Substitutions in an antibody Fv against a Streptomyces DUF397 protein

The target was a DUF397 domain-containing protein from Streptomyces: MTPANDWQKSSYCGTGESCIHLAPAPQGAVRLTESSDPSGTVLTLAPATWRAWRRAIGDGRLPRPDAEPGPGGRLLLRSPDDQGLVVTTTTAQWEAFAAGVRDGEFDRPAG

The starting Fv, numbered sequentially along each chain, was: VH: QITLKESGPTLVKPTQTLTLTCTFSGFSKDVVFVQDSWIRQPPGKALEWLALILLSGFSKNNPSLKSRLTVTKDTSKNQVVLTMTNMDPVDTATYYCARLEELIQKEYWGQGTLVTVSS VL: DIQMTQSPSSLSTSVGDRVTITCRASQGIDNELAWYQQKPGKAPKLLIYETSKLQSGVASRFSGSGSGTDFTFTISSLQPEDVATYFCQQYDSSPFTFGQGTKLEIK

This is the structural model for those sequences.
């Protein structure tokens, strides 16, 4: 469930599923969260970090070291712009998000 | 035993279409976040990246060869297929397939297959 | 396309010597740089990724350093089995491009 900020999920992720969501942040940054994470953790990705993520994803790569394996086959997402915060996701949630990135769904700052 | 094996013709005439198949064996069915690639090496020359494909079917080709290359994946057969149209003698090379398991940063290569393009 | 220029193109040295090979990118590639070893008739083998991280099972005498456009590969003490051609590769952006290679031989 997307909170009150203009959170956007990939069209590849179903409405009833846990999804990665993005929202715009000031000065070209983005915020990222995962809707089933009980912590409610929100990562901030500075513009340079978000560009690096989009480039890696666009080339079929994980944005390392920001995305790395976690317990139970999960994927841990961190940001160099938000020390100590971790968003945990699954392969399926990540793949749906990545497909949206590749289709340009997150290229414009819109709500 | 983890293996990758390239298969297909070793001799092709100019203008013909090359089809190479990479067959993956011994990988866990639970492996995720893999990147499968085709790379070639002309005799005595540098390696050239040709294309990649993900488990999702997302693919990307070297733009210098984009209109000539198609890469597809058949997950049920554990195969990745490279198709390259309008072959020319300059395309003579050893063709490799490779798999990167991104979560563990482990990269596996096939033995390569030499494809000669000549009349 | 990002061009990768290796130096030297060939090198002959003695067992036990320190070996240094450099790689320069035509534009910044951050730390997205790999080093490969290729022996005659064999496929390349990944040694180092992310500039300095060893792939599992790779001997600790191999190392890498650098950032941006200038990168260095080092063998701290050359062994007979290290005779091979070494390539750098950038994977910052597609097409992922390789250096022309450095052929390493023992005197």
């Amino acid at each position: 469930m997307t909170p009150a900020n203009d959170w956007q999920k990939s069209s590849y992720c179903g409405t009833g599923e846990s999804c990665i969501h993005l929202a715009p942040a000031p000065q070209g940054a983005v915020r990222l969260t995962e809707s089933s994470d009980p912590s409610g953790t929100v990562l901030t990705l500075a513009p340079a970090t978000w560009r690096a993520w989009r480039r890696a994803i666009g080339d079929g790569r994980l944005p390392r070291p920001d995305a790395e394996p976690g317990p139970g086959g999960r994927l841990l997402l961190r940001s160099p712009d938000d020390q100590g915060l971790v968003v945990t996701t699954t392969t399926a949630q990540w793949e749906a998000f990545a497909a949206g990135v590749r289709d340009g769904e997150f290229d414009r700052p819109a709500g | 035993q983890i293996t990758l094996k390239e298969s297909g013709p070793t001799l092709v005439k100019p203008t013909q279409t090359l089809t190479l198949t990479c067959t993956f064996s011994g990988f866990s069915k639970d492996v995720v976040f893999v990147q499968d690639s085709w790379i070639r090496q002309p005799p005595g020359k540098a390696l050239e990246w040709l294309a990649l494909i993900l488990l999702s079917g997302f693919s990307k080709n070297n733009p210098s060869l984009k209109s000539r290359l198609t890469v597809t994946k058949d997950t049920s057969k554990n195969q990745v297929v490279l198709t390259m149209t309008n072959m020319d003698p300059v395309d003579t090379a050893t063709y490799y397939c490779a798999r990167l398991e991104e979560l563990i940063q482990k990269e596996y290569w096939g033995q390569g297959t030499l494809v000669t393009v000549s009349s | 396309d990002i061009q990768m220029t290796q130096s030297p193109s060939s090198l002959s040295t003695s067992v036990g010597d320190r070996v240094t090979i450099t790689c320069r990118a035509s534009q910044g590639i951050d730390n997205e740089l790999a080093w490969y070893q290729q022996k005659p008739g064999k496929a390349p083998k990944l040694l180092i990724y992310e500039t300095s991280k060893l792939q599992s099972g790779v001997a600790s005498r191999f190392s890498g350093s650098g950032s941006g456009t200038d990168f260095t590969f080092t063998i701290s003490s050359l062994q007979p089995e290290d005779v091979a051609t070494y390539f750098c590769q950038q994977y910052d952006s597609s097409p992922f491009t390789f250096g022309q290679g450095t052929k390493l031989e023992i005197k």

Nothing was measured experimentally, so all structures and binding effects here are computational predictions.

In step 1, predicted binding after VH F58L and K60R was much weaker. In CDR-H2, Phe58 had rested against target Gly58, Gly60 and Arg102, while Lys60 had hydrogen-bonded to the target's Gly58 backbone and formed a salt bridge with its Asp59. The variant could not be placed reliably, and neither substitution could be blamed alone.

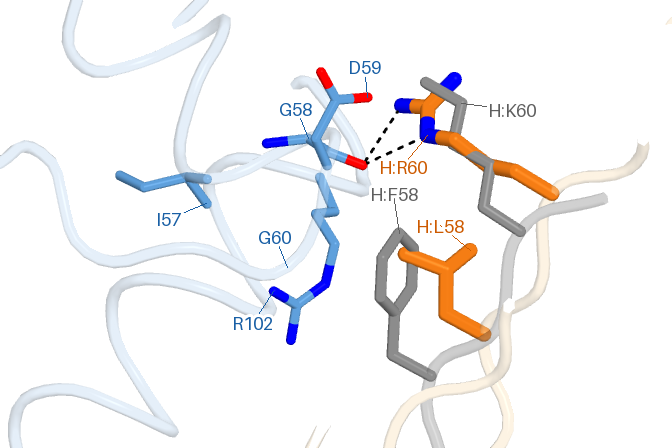
VH F58L and K60R near target Ile57 to Gly60 and Arg102, with old side chains gray, new ones orange and target residues blue. Throughout, dashed lines are the polar contacts of just the one model drawn; only those that persist from model to model count as bonds in the text.

Step 2, VH V32P, left predicted affinity about as it was. Proline, like valine, lay against target Thr91 from CDR-H1. Target Arg64 gained backbone hydrogen bonds from VH Glu102 and Leu103 but lost its salt bridge with VL Glu50, perhaps an even trade.

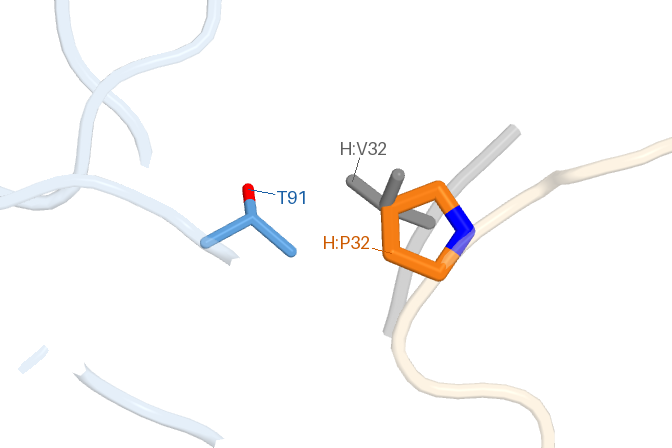
VH V32P beside target Thr91.

When step 3 introduced VH E102D and VL E50R, modelled binding held roughly steady. In CDR-H3, Glu102 had packed against target Arg61 and Leu62 and hydrogen-bonded to the latter's backbone; the shorter aspartate met target Pro69 instead. VL Arg50 replaced a salt bridge to target Arg64 with a like charge. VH Val32 gained contacts as VH Phe33 lost some, leaving the neutral result hard to explain.

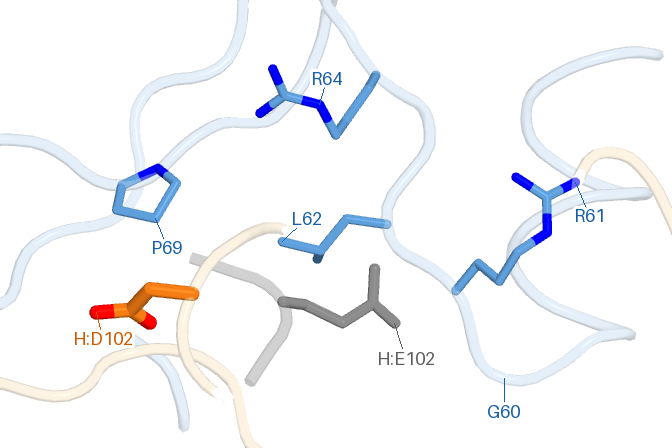
VH E102D with target Arg61, Leu62 and Pro69.

Step 4 paired VH V32P with S56T, and the prediction was enhanced binding. Pro32 still met target Thr91, while Thr56 in CDR-H2 grazed target Glu95 as well as the Arg102 that serine had brushed. Since proline alone had been neutral, threonine or the combination probably helped. This design became the template, the base for subsequent substitutions.

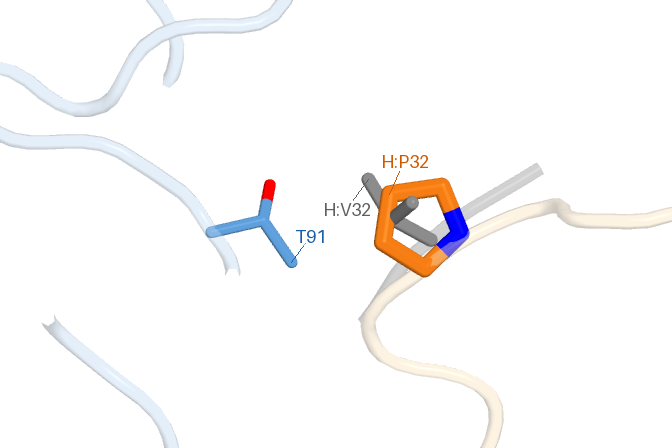
VH V32P next to target Thr91.

In step 5, VH E102Y sharply lowered predicted binding. Glutamate had lain along target Arg61 and Leu62, with backbone hydrogen bonds involving Leu62 and Arg64. No dependable pose emerged for tyrosine, whose ring may suit this loop poorly.

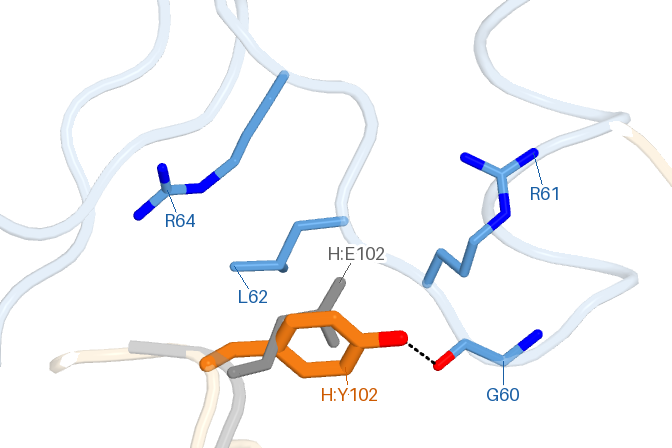
VH E102Y near target Arg61, Leu62 and Arg64.

The computed affinity of the VH E102T variant in step 6 was far below the template's. It too lacked a reliable pose. Threonine is small, so bulk alone could not explain the losses at this position; its short, branched side chain may fit the target loop badly.

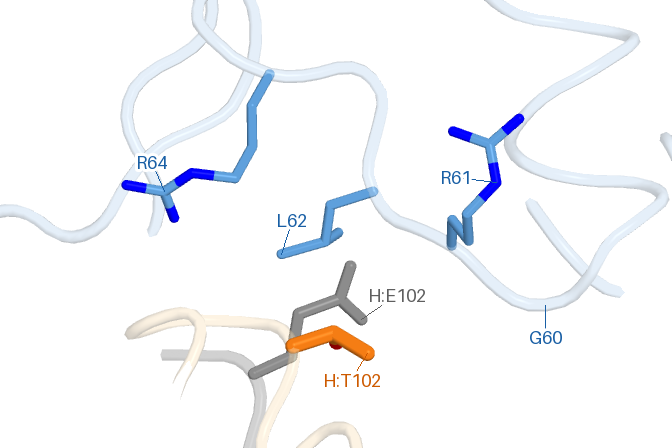
VH E102T near target Arg61, Leu62 and Arg64.

Predicted binding after VH Q35N and K60Y, step 7, was much weaker. Gln35 in CDR-H1 had hydrogen-bonded to the backbone of target Gly60. Asparagine has less reach, and tyrosine cannot replace lysine's salt bridge to target Asp59, but without a trustworthy pose these remained possible causes only.

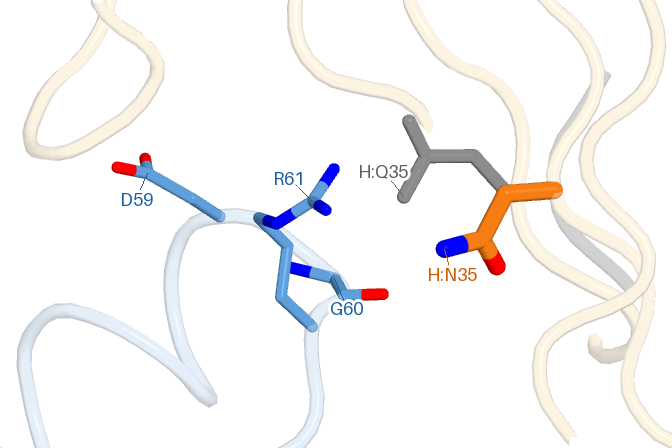
VH Q35N, laid onto the earlier design's pose, near target Asp59, Gly60 and Arg61.

Step 8, VH E102Y with VL S94T, greatly weakened predicted affinity. Ser94 in CDR-L3 had held target Asp59 through backbone and side-chain hydrogen bonds. The variant's placement was uncertain, and since E102Y alone had been damaging, little was learned about threonine.

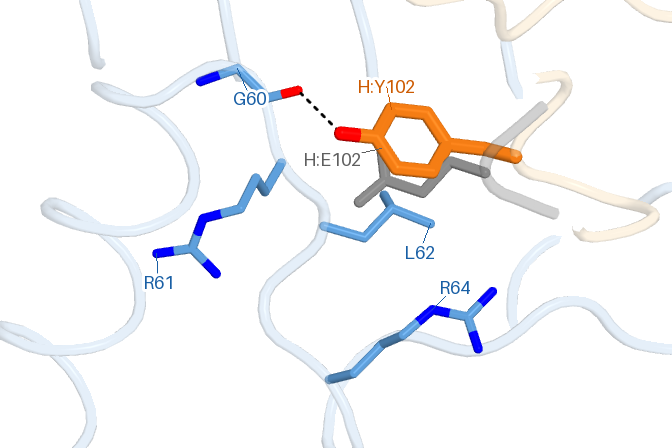
VH E102Y beside target Gly60, Arg61, Leu62 and Arg64.

When VH L103N entered the template in step 9, computed binding held about steady. This CDR-H3 leucine had only brushed target Leu62, Arg64, Pro69 and Leu75, and asparagine settled against Pro69. Such a lightly engaged position apparently did not need a hydrophobic side chain.

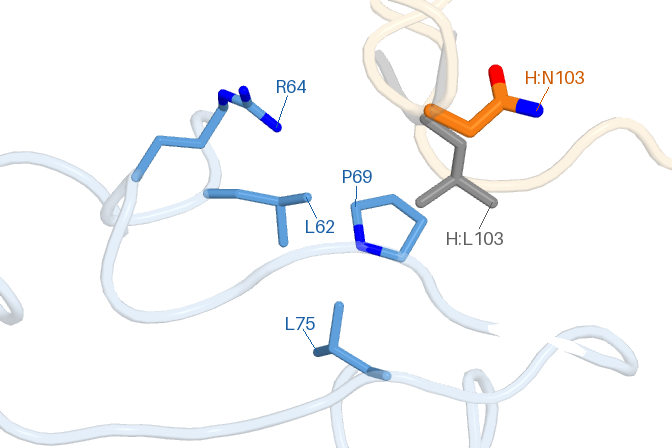
VH L103N among target Leu62, Arg64, Pro69 and Leu75.

Step 10 examined VH K60H, and the prediction was reduced binding. Histidine hydrogen-bonded to target Asp59, but the salt bridge and the bond to the target's Gly58 backbone disappeared. This single substitution suggested that lysine's reach and charge mattered, since histidine is shorter and mostly neutral.

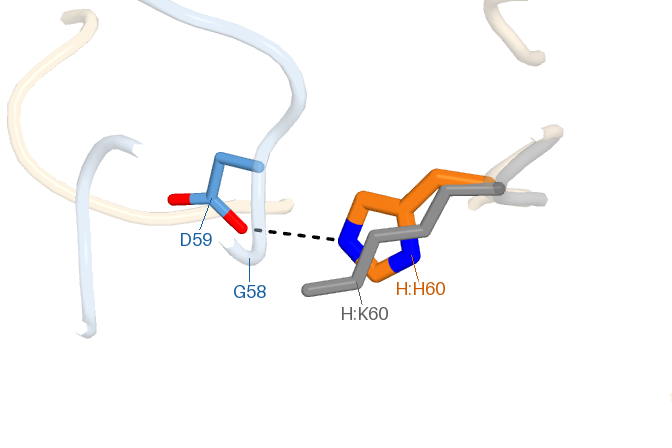
VH K60H with target Gly58 and Asp59.

In step 11, VH F33V with VL D92G lowered modelled binding steeply. Phe33 in CDR-H1 had spanned target Leu62, Leu75, Thr91, Trp94 and Glu95, whereas valine reached only Glu95. In CDR-L3, Gly92 kept the backbone hydrogen bond to target Arg55 but lost the salt bridge. Uncovering the largely hydrophobic patch was a plausible cause, though it was not isolated.

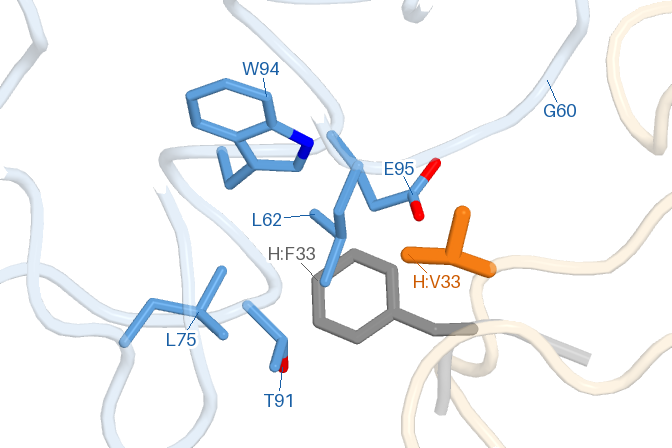
VH F33V facing target Leu62, Leu75, Thr91, Trp94 and Glu95.

The expected affinity of step 12's variant, VH L100D with L103M, was lower than the template's. Within CDR-H3, Met103 leaned on target Pro69, and position 100 made no lasting target contact before or after. VH Lys60 lost its bond to target Gly58, so the harm may have been indirect.

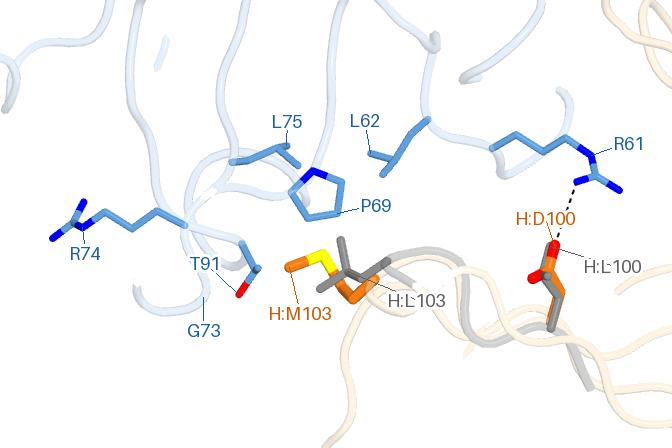
VH L100D and L103M near target Leu62, Pro69 and Leu75.

Predicted binding after VL D92F, step 13, was stronger. Phenylalanine kept the backbone hydrogen bond to target Arg55 and exchanged the salt bridge for packing. An aromatic ring can lie against arginine's flat charged group, which may be worth more than a solvent-exposed ion pair. Elsewhere, VH Thr56 settled onto target Glu95 and VH Phe58 left target Gly58. This variant became the template.

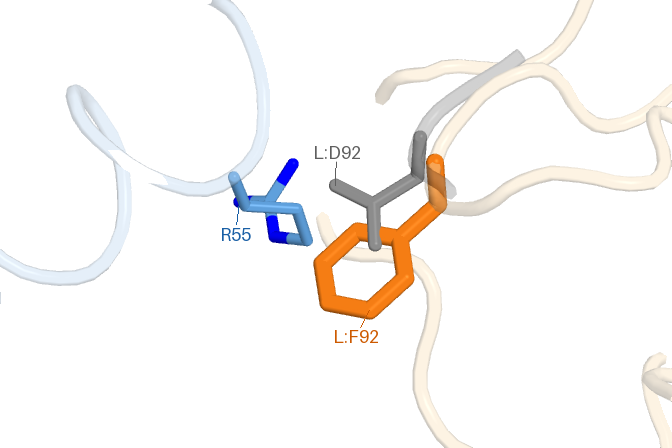
VL D92F beside target Arg55.

Step 14, VH E102Y with Q105E, greatly weakened computed affinity. Tyr102 retained glutamate's contacts and added packing against target Arg64, while Glu105, also in CDR-H3, turned glutamine's packing on that arginine into a salt bridge. These contacts did not explain the loss, although it matched the earlier tyrosine results.

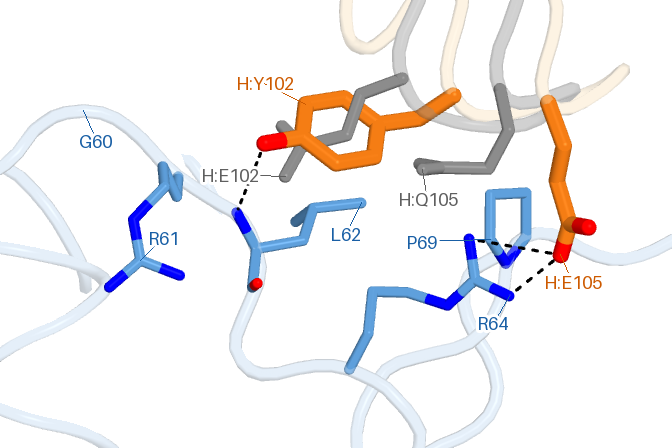
VH E102Y and Q105E with target Arg61, Leu62 and Arg64.

When step 15 introduced VL Y49T and S94D, predicted binding stayed about level. Framework position 49 had no stable target contact either way. Asp94 gave up serine's hydrogen bonds and put a negative charge near target Asp59. New contacts, including VH Leu54 against target Arg102, may have compensated.

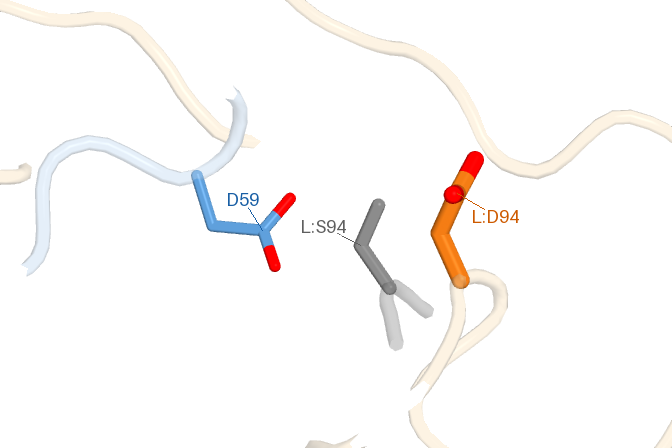
VL S94D beside target Asp59.

Step 16 tried VH Q35L with E102Q, and the prediction was enhanced binding. Leu35 packed against target Gly60 instead of hydrogen-bonding to it. Gln102 kept glutamate's contacts with target Arg61 and Leu62 and took over bonding to the Gly60 backbone. Unlike glutamate, glutamine has a side chain that donates hydrogen bonds, so the substitutions may have been complementary. Both were carried into the template.

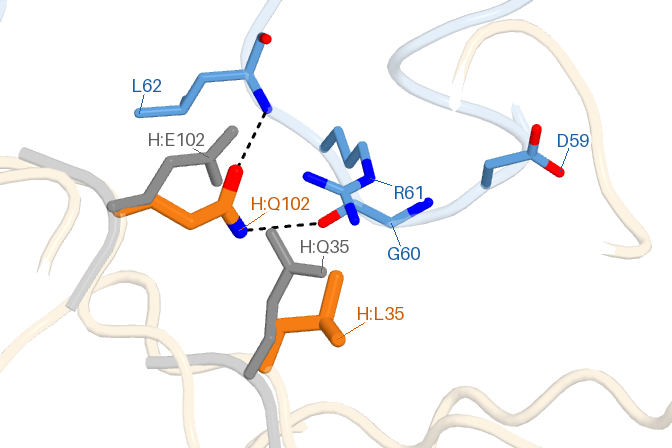
VH Q35L and E102Q along target Asp59 to Leu62.

In step 17, VL Y91R kept modelled binding roughly steady. Tyrosine in CDR-L3 had rested on target Arg61, and arginine made a backbone hydrogen bond to it instead, suggesting that the ring was dispensable.

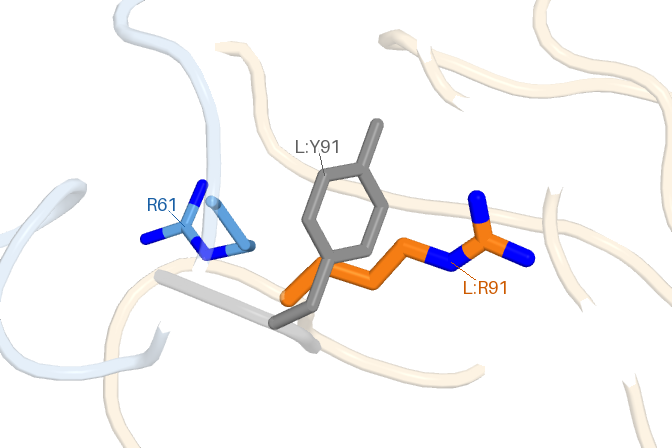
VL Y91R beside target Arg61.

The predicted affinity of step 18's variant, VH F58D with K60A, was far below the template's. Asp58 traded packing against target Gly58 and Arg102 for a salt bridge with Arg102, while Ala60 lost lysine's hold on target Gly58 and Asp59. The new ion pair apparently could not repay those losses.

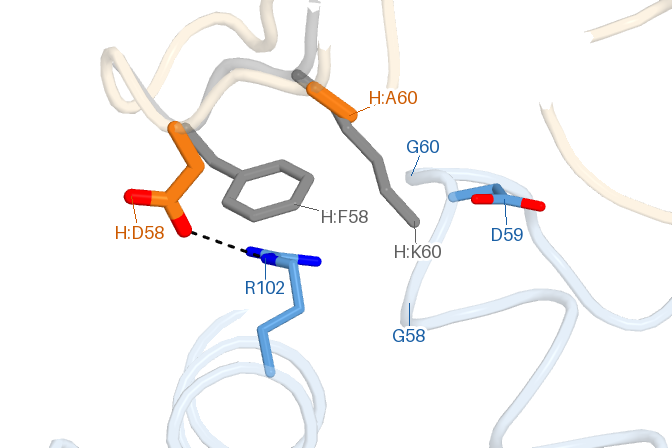
VH F58D and K60A near target Gly58, Asp59 and Arg102.

The best design came from step 16 and carried VH V32P, Q35L, S56T and E102Q with VL D92F. It was predicted to bind far better than the start, through a confidently modelled interface.

Its sequence was: VH: QITLKESGPTLVKPTQTLTLTCTFSGFSKDVPFVLDSWIRQPPGKALEWLALILLTGFSKNNPSLKSRLTVTKDTSKNQVVLTMTNMDPVDTATYYCARLEQLIQKEYWGQGTLVTVSS VL: DIQMTQSPSSLSTSVGDRVTITCRASQGIDNELAWYQQKPGKAPKLLIYETSKLQSGVASRFSGSGSGTDFTFTISSLQPEDVATYFCQQYFSSPFTFGQGTKLEIK

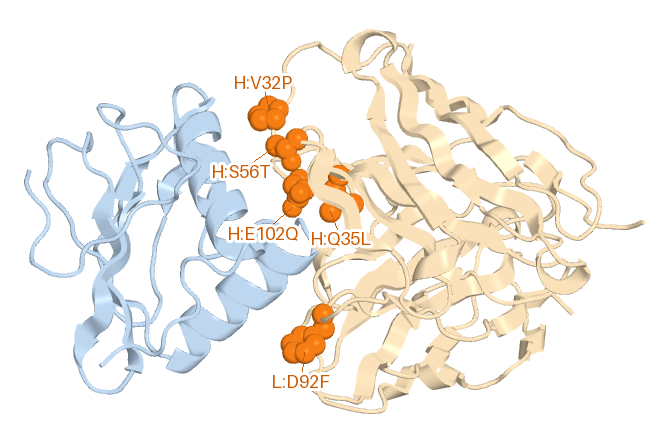
The final complex, with the target pale blue, the binder pale orange and side chains that differ from the start as orange spheres.

Overall, the predictions favored a binder that gripped the target's stretch from Gly58 to Leu62, largely by its backbone. That meant a long, positive lysine at VH 60, and a hydrogen-bonding glutamine at VH 102 paired with a nonpolar leucine at VH 35. Around this core they favored aromatic rings: VH Phe33 over target Leu62, Leu75 and Trp94, VH Phe58 against target Arg102, and VL Phe92 against target Arg55, although only the last was tested alone. VH Pro32 and Thr56 helped as a pair, while VH 103, VL 91 and VL 94 tolerated some change. The predictions argued against tyrosine or threonine at VH 102, any tested replacement of VH Lys60, and combinations that removed the rings at VH 33 or 58 or put aspartate at VH 100.